Engineer: The target is the YdhG-like domain-containing protein from Actinomycetes.

Target sequence: MGKPQTVDEYIGGFAGQGRELLEQVRALVLDAVPAASEAIKWGHPAWVHPSGTILFMVSGHTKHANVVFTPSTREAFDADLADFATGKGSVKLPYGRPVPGDLLRRMMAFRVREHEDDGVLWM

Starting minibinder: SELRGFKRFFLRVKGKPTWKPEVRAELRRLIRTAKDPRARDIFKEALRDLNRMTVNTMYLAFEFVVPD

A model of the two together, with the target as the first chain:
Amino acid sequence: MGKPQTVDEYIGGFAGQGRELLEQVRALVLDAVPAASEAIKWGHPAWVHPSGTILFMVSGHTKHANVVFTPSTREAFDADLADFATGKGSVKLPYGRPVPGDLLRRMMAFRVREHEDDGVLWM
Amino acid sequence: SELRGFKRFFLRVKGKPTWKPEVRAELRRLIRTAKDPRARDIFKEALRDLNRMTVNTMYLAFEFVVPD
């Protein structure tokens, strides 16, 4: 079986609400950033800009997923994220709660703009 | 987990000017001794990428590879 090599294989390792949430995030990215390509980076889904930079990543865990942006993107949404657990670049999405699709779409757009306009890289 | 152990090691060394050589040495050790094939593959990927990484990109990596 080995480690997942595609986002399909990665999501295929989840069941129930976890799989449902990961599929919702994937669909959201496809709608919000159709030019991004899917990849597996460090064993987890990543969406990559045509320029080659990682835009954002997702990881699934036992009771939640993390959606990980650059620190600059995550910080730009501090007020909107007041009710979420966050890290340096991450937003924690508990399974079984609604995905904040409008908020995530705005964060994804911000990340794309900061890269294209200001050259902000993943690293 | 093995990934959590690596994160603890990184947090100890990240402020030193020698953090990259120290992380490189630890990754080589972990690749030799890791029992989890998924963790070993992540360590190999980290070792390959290390020269291009900053402290910040290591922090971001831990936000998605380490279980809470």
């Amino acid at each position: 079986m080995g480690k997942p090599q595609t986002v399909d294989e990665y999501i295929g390792g989840f069941a129930g609400q976890g799989r449902e949430l990961l599929e919702q995030v994937r669909a959201l990215v496809l709608d919000a950033v159709p030019a991004a390509s899917e990849a597996i980076k460090w064993g987890h889904p990543a969406w990559v800009h045509p320029s080659g930079t990682i835009l954002f990543m997702v990881s699934g865990h036992t009771k939640h997923a993390n959606v990980v942006f650059t620190p600059s993107t995550r910080e730009a949404f501090d007020a909107d994220l007041a009710d979420f657990a966050t890290g340096k670049g991450s937003v924690k999405l508990p399974y079984g709660r609604p995905v904040p699709g409008d908020l995530l779409r705005r964060m994804m757009a911000f990340r794309v703009r900061e890269h294209e306009d200001d050259g902000v890289l993943w690293m | 987990s093995e990934l959590r152990g690596f994160k603890r090691f990184f947090l100890r060394v990240k402020g030193k000017p020698t953090w990259k050589p120290e992380v490189r040495a630890e990754l080589r050790r972990l690749i030799r001794t890791a029992k989890d094939p998924r963790a070993r593959d992540i360590f190999k990927e980290a070792l390959r990428d290390l020269n291009r990484m900053t402290v910040n990109t290591m922090y971001l990596a831990f936000e998605f590879v380490v279980p809470d």

Analyst: All structures and binding outcomes here are computed predictions, not measurements.

Engineer: Binder Arg52 has no steady target contact, and Asp68 grazes target Lys92. Would Arg52 to Thr with Asp68 to Ile tighten or loosen the grip?

Analyst: Loosen it greatly, by prediction. No reliable bound arrangement emerges, which those sparse contacts don't explain.

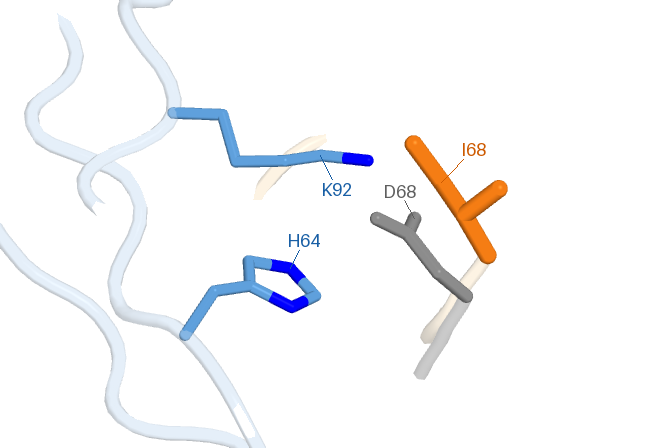
Asp68 to Ile near target His64 and Lys92, with the old side chain gray, the new orange and target residues blue. Each close-up shows one of several predicted models, with close polar atoms joined by dashes; some don't hold up in repeat predictions, and the text doesn't count them.

Engineer: Binder Asp49 hydrogen-bonds to target Trp42, and Leu60 rests against target Val68 and Trp122. Is Asp49 to Pro with Leu60 to Ile an improvement?

Analyst: No, a large predicted regression, with the binder's placement uncertain. Proline may disturb helix 3 while removing the hydrogen bond, and isoleucine may fit differently.

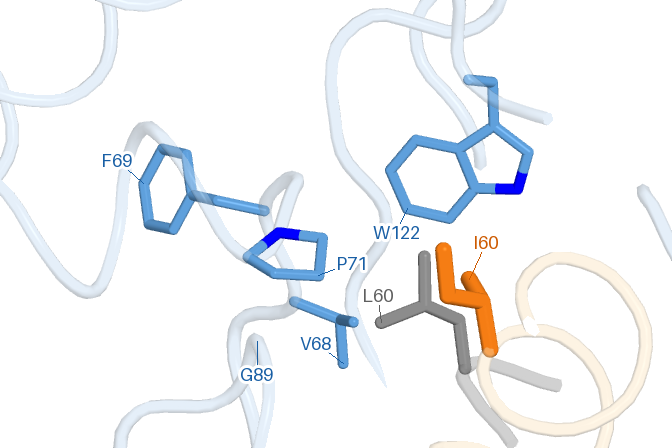
Leu60 to Ile, overlaid on the earlier pose, near target Val68, Pro71 and Trp122.

Engineer: Binder Asp41 touches target Lys3, while Glu63 hydrogen-bonds to the target backbone at Lys88, Gly89 and Ser90. Is Asp41 to Asn with Glu63 to Lys likely to harm binding?

Analyst: Yes, it is predicted to be very harmful, leaving no dependable pose. Lysine cannot accept hydrogen bonds as glutamate does, a plausible cause, though the mutations aren't separated.

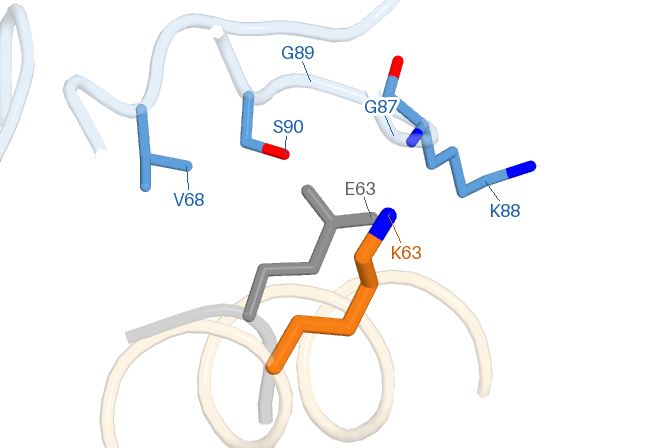
Glu63 to Lys, overlaid on the earlier pose, near target Lys88, Gly89 and Ser90.

Engineer: Verdict on Arg52 to Trp with Thr57 to Asp, where the threonine lies against target Met123?

Analyst: Strongly detrimental in the model, with no settled complex. A charge beside methionine may be costly.

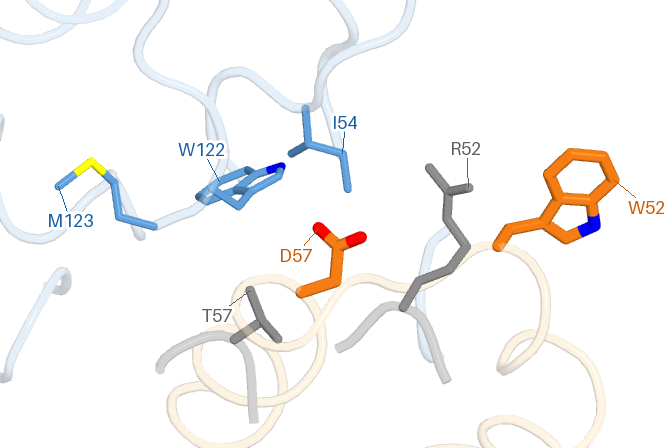
Thr57 to Asp and Arg52 to Trp near target Trp122 and Met123.

Engineer: Binder Phe64, in helix 4, nestles among target Trp42, His44, Met57 and Val68. Is Arg52 to Tyr with Phe64 to Glu worth pursuing?

Analyst: No, predicted binding is far worse and the pose unreliable. That largely nonpolar pocket probably disfavors a carboxylate.

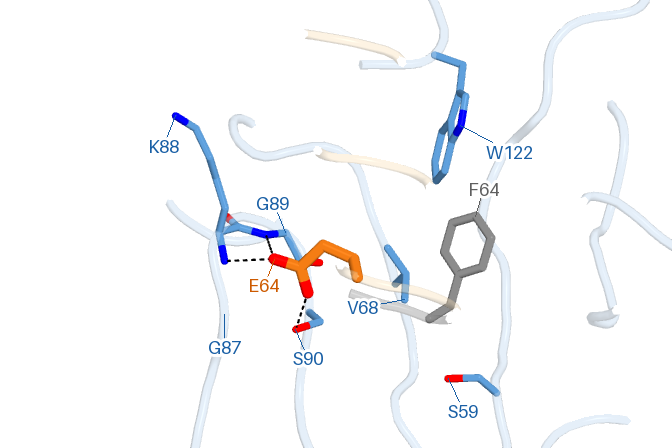
Phe64 to Glu near target Ser59, Val68 and Trp122.

Engineer: Binder Val65 leans on target Trp42 and His44. Would Arg52 to Phe with Val65 to Ala tighten or loosen the grip?

Analyst: Loosen it, the model suggests, without a trustworthy placement. Alanine may cover those rings less well, though position 52 could also contribute.

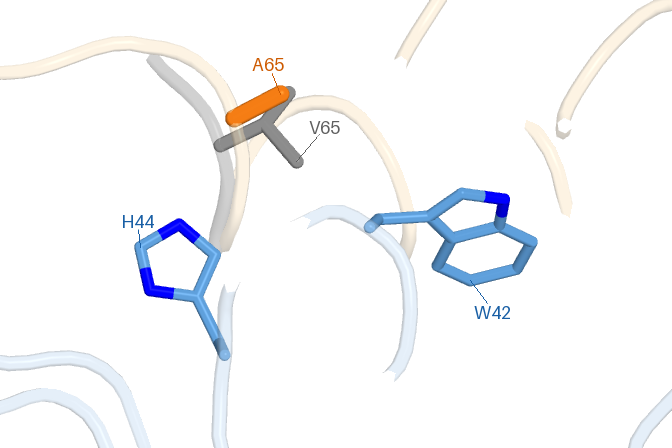
Val65 to Ala beside target Trp42 and His44.

Engineer: Asp49 to Leu and Phe64 to Tyr replace a hydrogen-bond partner of target Trp42 and the pocket's phenyl ring. Is this variant an improvement?

Analyst: No, a predicted regression, with no clear pose. Leucine cannot make that hydrogen bond, and tyrosine's hydroxyl may not suit the pocket.

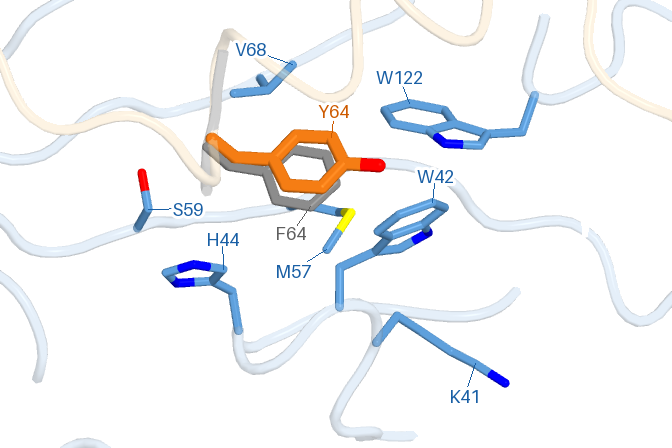
Phe64 to Tyr among target Trp42, His44, Met57 and Val68.

Engineer: Binder Ala61 contacts target Trp42, and Pro67, in the tail, brushes target His61. Is Ala61 to Phe with Pro67 to Gly likely to be harmful?

Analyst: No, a large benefit is predicted, and this becomes the running best. Phe61 meets target Trp42, and Gly67 makes a backbone hydrogen bond with target His64. Binder Glu45 and Asp49 gain salt bridges to target Lys41, while Ala46 and Val65 ease off target Trp42. A broader aromatic surface and a freer tail could both help.

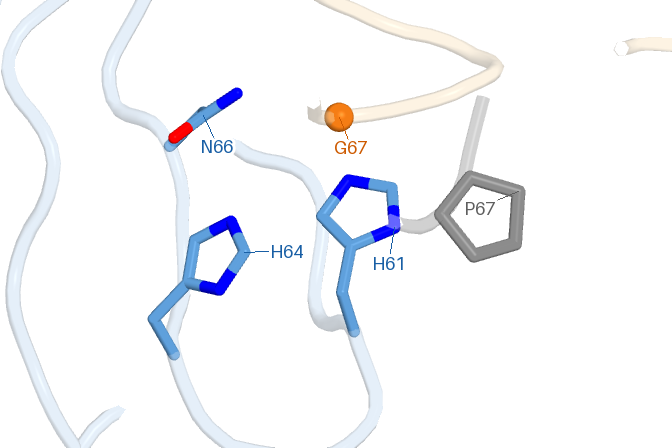
Pro67 to Gly, with the old binder overlaid on the new pose, near target His61, His64 and Asn66.

Engineer: In that design, binder Ala46 grazes target Trp42, and Val65 skims target Trp42, His44 and His61. Verdict on Ala46 to Leu with Val65 to Tyr?

Analyst: Strongly detrimental, as modelled. Leu46 hardly engages, Tyr65 settles against target His44, and binder Phe64 trades target Val58 for Trp122. These contacts don't explain so large a loss.

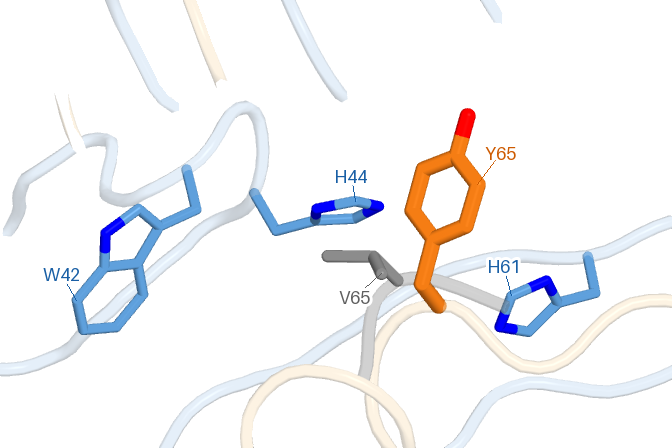
Val65 to Tyr near target Trp42, His44 and His61.

Engineer: Binder Leu60 now touches target Val68, Pro71, Lys88 and Trp122. Is Leu60 to Asp, with the lightly engaged Val65 to Ile, worth pursuing?

Analyst: No, it is expected to bind far worse, and no convincing complex forms. Burying aspartate in that mostly hydrophobic patch is probably expensive.

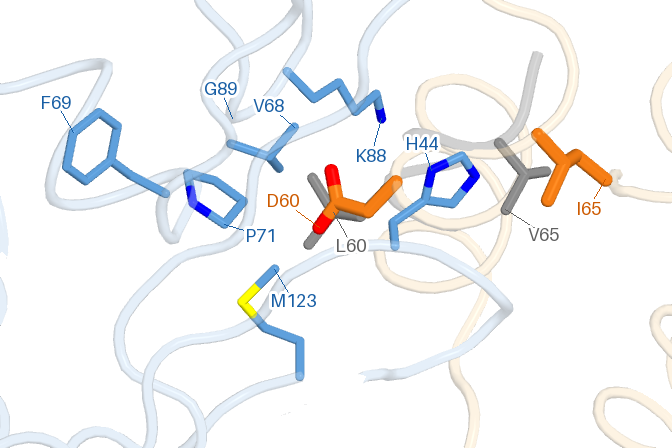
Leu60 to Asp and Val65 to Ile near target His44, Val68 and Pro71.

Engineer: Binder Arg38 brushes the target's N-terminus and Gly43, and Asn56 brushes target Lys88. Would Arg38 to Gln with Asn56 to Glu tighten or loosen the grip?

Analyst: Neither, by prediction, so they aren't kept. Gln38 grazes target Met1 and Gly2, Glu56 meets target Pro71, and binder Thr57 reaches target Trp122. Both mutated sites seem peripheral.

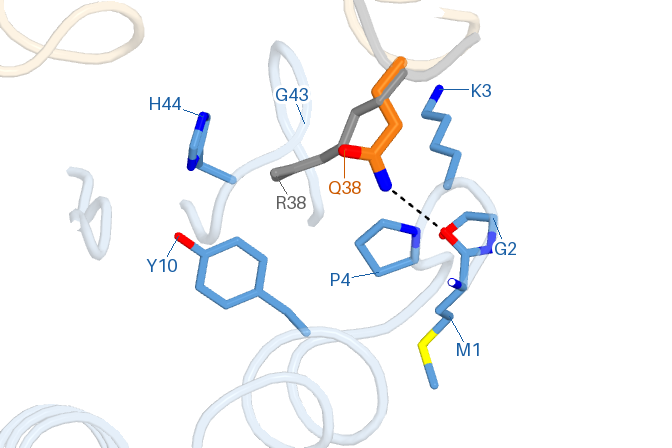
Arg38 to Gln near target Met1, Gly2 and Lys3.

Engineer: Binder Ala46 scarcely reaches target Trp42, and Asn51 has no steady partner. Is Ala46 to Leu with Asn51 to Pro, both in helix 3, an improvement?

Analyst: Yes, a predicted improvement, and both join the running best. Neither gains a contact itself. Elsewhere, binder Thr57 and Phe64 gain target Trp122 and Val65 gains target His44, while Met53 and Phe64 shed other packing. A subtle repositioning may be responsible. Since Leu46 is acceptable here, Tyr65 looks the likelier cause of their earlier joint loss.

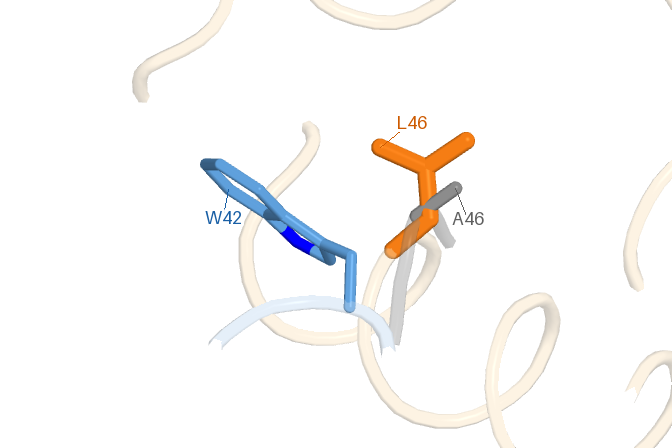
Ala46 to Leu beside target Trp42.

Engineer: Binder Thr57 now touches target Trp122 and Met123, and Leu60 retains its patch. Is Thr57 to Met with Leu60 to Met likely to be harmful?

Analyst: Yes, severely, in the prediction. Met57 keeps only target Met123, and Met60 exchanges target Val68 and Trp122 for Gly89 and Met123. Binder Phe64 also leaves target Trp122, so uncovering that ring may matter.

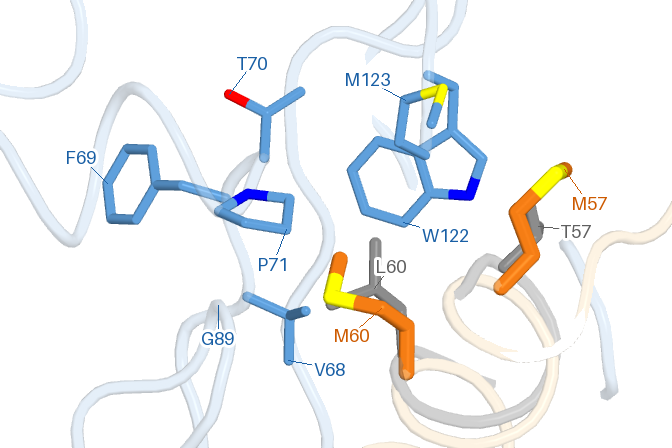
Leu60 to Met and Thr57 to Met near target Val68, Trp122 and Met123.

Engineer: Verdict on Asp49 to Gly with Leu60 to Ile, changing the residues that meet target Trp42 and the Val68 patch?

Analyst: Predicted to be strongly detrimental. Gly49 holds no steady contact, and Ile60 swaps target Val68 for Met123. The missing hydrogen bond, a floppier helix or altered branching could each contribute.

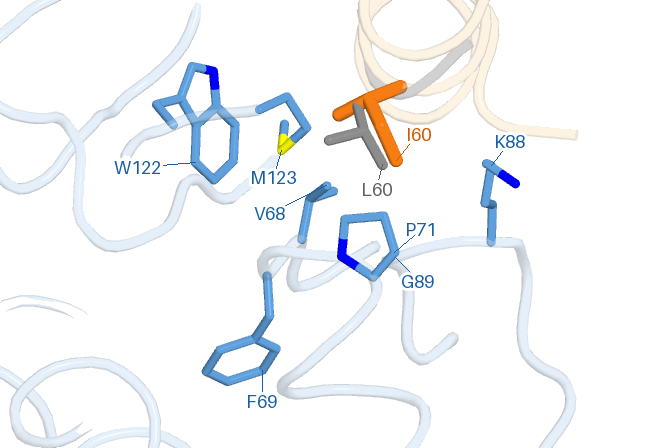
Leu60 to Ile near target Val68, Pro71, Trp122 and Met123.

Engineer: Binder Phe61 lies against target Trp42, and Val66 skims target His61. Is Phe61 to Met with Val66 to Ala worth pursuing?

Analyst: No, computed binding is far worse. Both keep their partners, but binder Asp49, Arg52 and Thr57 lose packing against target Trp42, Met123 and Trp122, respectively. The rigid phenyl ring may brace its surroundings better than methionine.

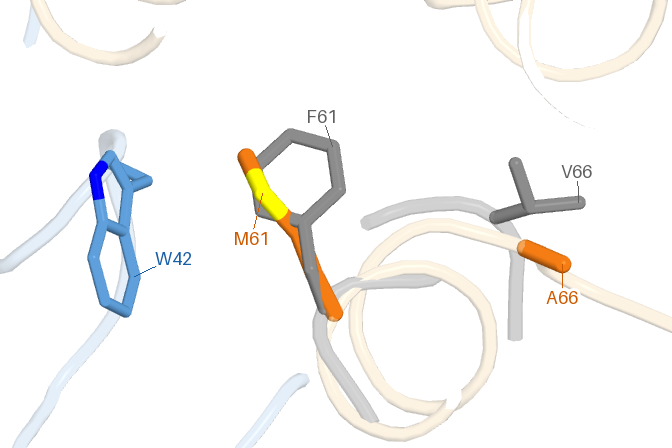
Phe61 to Met and Val66 to Ala, with target Trp42.

Engineer: Binder Glu63 bonds to target Lys88 through Ser90, and Phe64 fills its pocket. Would Glu63 to Asn with Phe64 to Tyr tighten or loosen the grip?

Analyst: Loosen it sharply, as modelled. Asn63 disengages, Tyr64 moves into the glutamate's former site, and binder Gly67 loses its bond to target His64. The end of the helix seems to slip out of register.

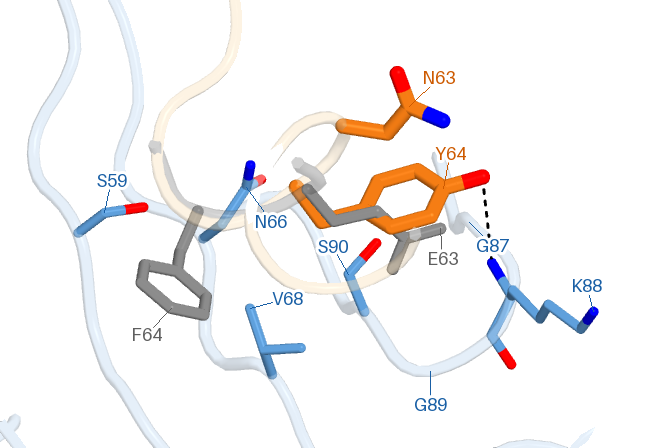
Phe64 to Tyr and Glu63 to Asn near target Asn66, Lys88 and Ser90.

Engineer: Binder Ile42 rests on target Trp42 and Gly43, with Val66 just reaching target His61. Is Ile42 to Phe with Val66 to Thr an improvement?

Analyst: No, a large computed regression. Phe42 keeps only target Trp42, and Thr66 still grazes target His61. Binder Phe64 and Val65 lose target Val68 and His44, respectively, perhaps because the bulkier ring displaces the binder.

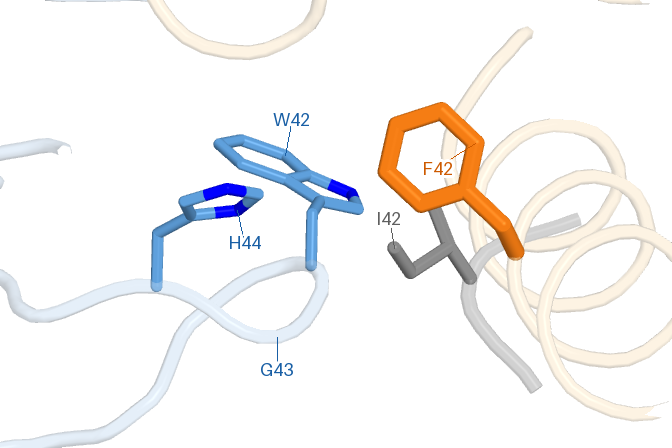
Ile42 to Phe near target Trp42, Gly43 and His44.

Engineer: Binder Arg52 now touches target Met123, and Thr57 spans target Trp122 and Met123. Is Arg52 to Phe with Thr57 to Trp likely to be harmful?

Analyst: Yes, harm is predicted. Phe52 loses contact. Trp57 adds target Trp42, but binder Asp49 stops packing there, and Phe64 loses target Val68 and Trp122. The indole may crowd its neighbors.

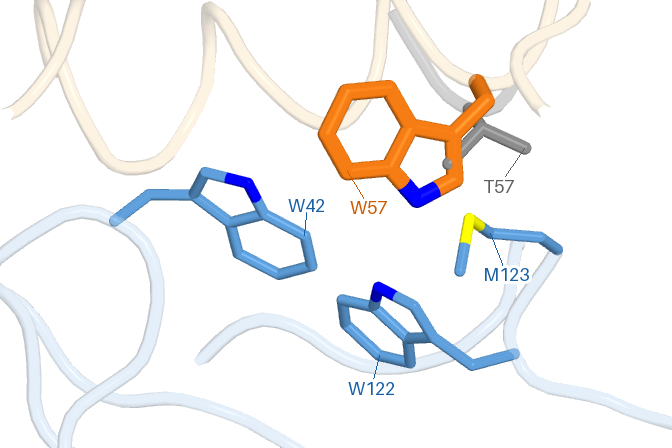
Thr57 to Trp near target Trp42, Trp122 and Met123.

Engineer: Binder Glu45 forms a salt bridge with target Lys3 and a hydrogen bond to the backbone of target Trp42, which binder Ile42 also touches. Is Ile42 to Phe with Glu45 to Val worth pursuing?

Analyst: No, it is predicted to bind far worse. Phe42 has no steady partner and Val45 only brushes target Trp42. Binder Asp41 takes over the salt bridge, apparently too little to compensate.

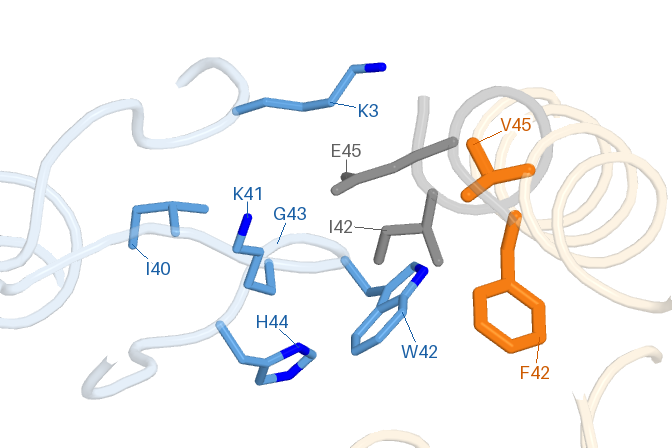
Glu45 to Val and Ile42 to Phe near target Lys3, Lys41 and Trp42.

Engineer: Which design is best overall?

Analyst: The one carrying Ala46 to Leu, Asn51 to Pro, Ala61 to Phe and Pro67 to Gly. It is predicted to bind far better than the start, with a confidently modelled interface.

Final sequence: SELRGFKRFFLRVKGKPTWKPEVRAELRRLIRTAKDPRARDIFKELLRDLPRMTVNTMYLFFEFVVGD

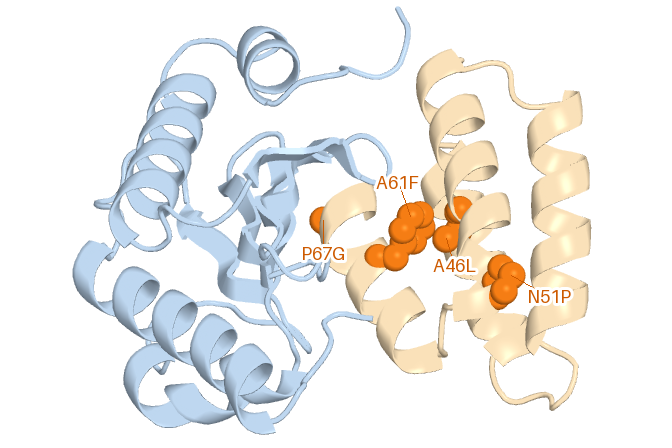
The final complex, with the target pale blue, the binder pale orange and side chains differing from the start as orange spheres.

Engineer: What does this target want from a binder?

Analyst: The predictions favor surrounding target Trp42 with an aliphatic Ile42, hydrogen-bonding Glu45 and Asp49, and an aromatic Phe61. Along binder helix 4, they favor compact Thr57 against target Trp122 and Met123, Leu60 on target Val68 and Pro71, Phe64 in the nonpolar pocket, and Glu63 bonding to target Lys88 through Ser90. Valine suits binder position 65, and glycine at 67 may let the tail reach target His64.

They disfavor charges at binder positions 57, 60 and 64, extra bulk at 42, 57 and 65, removing the carboxylates at 45, 49 and 63, and even close substitutes for Leu60 or Phe64. Because the mutations come in pairs, each single-position preference remains an inference.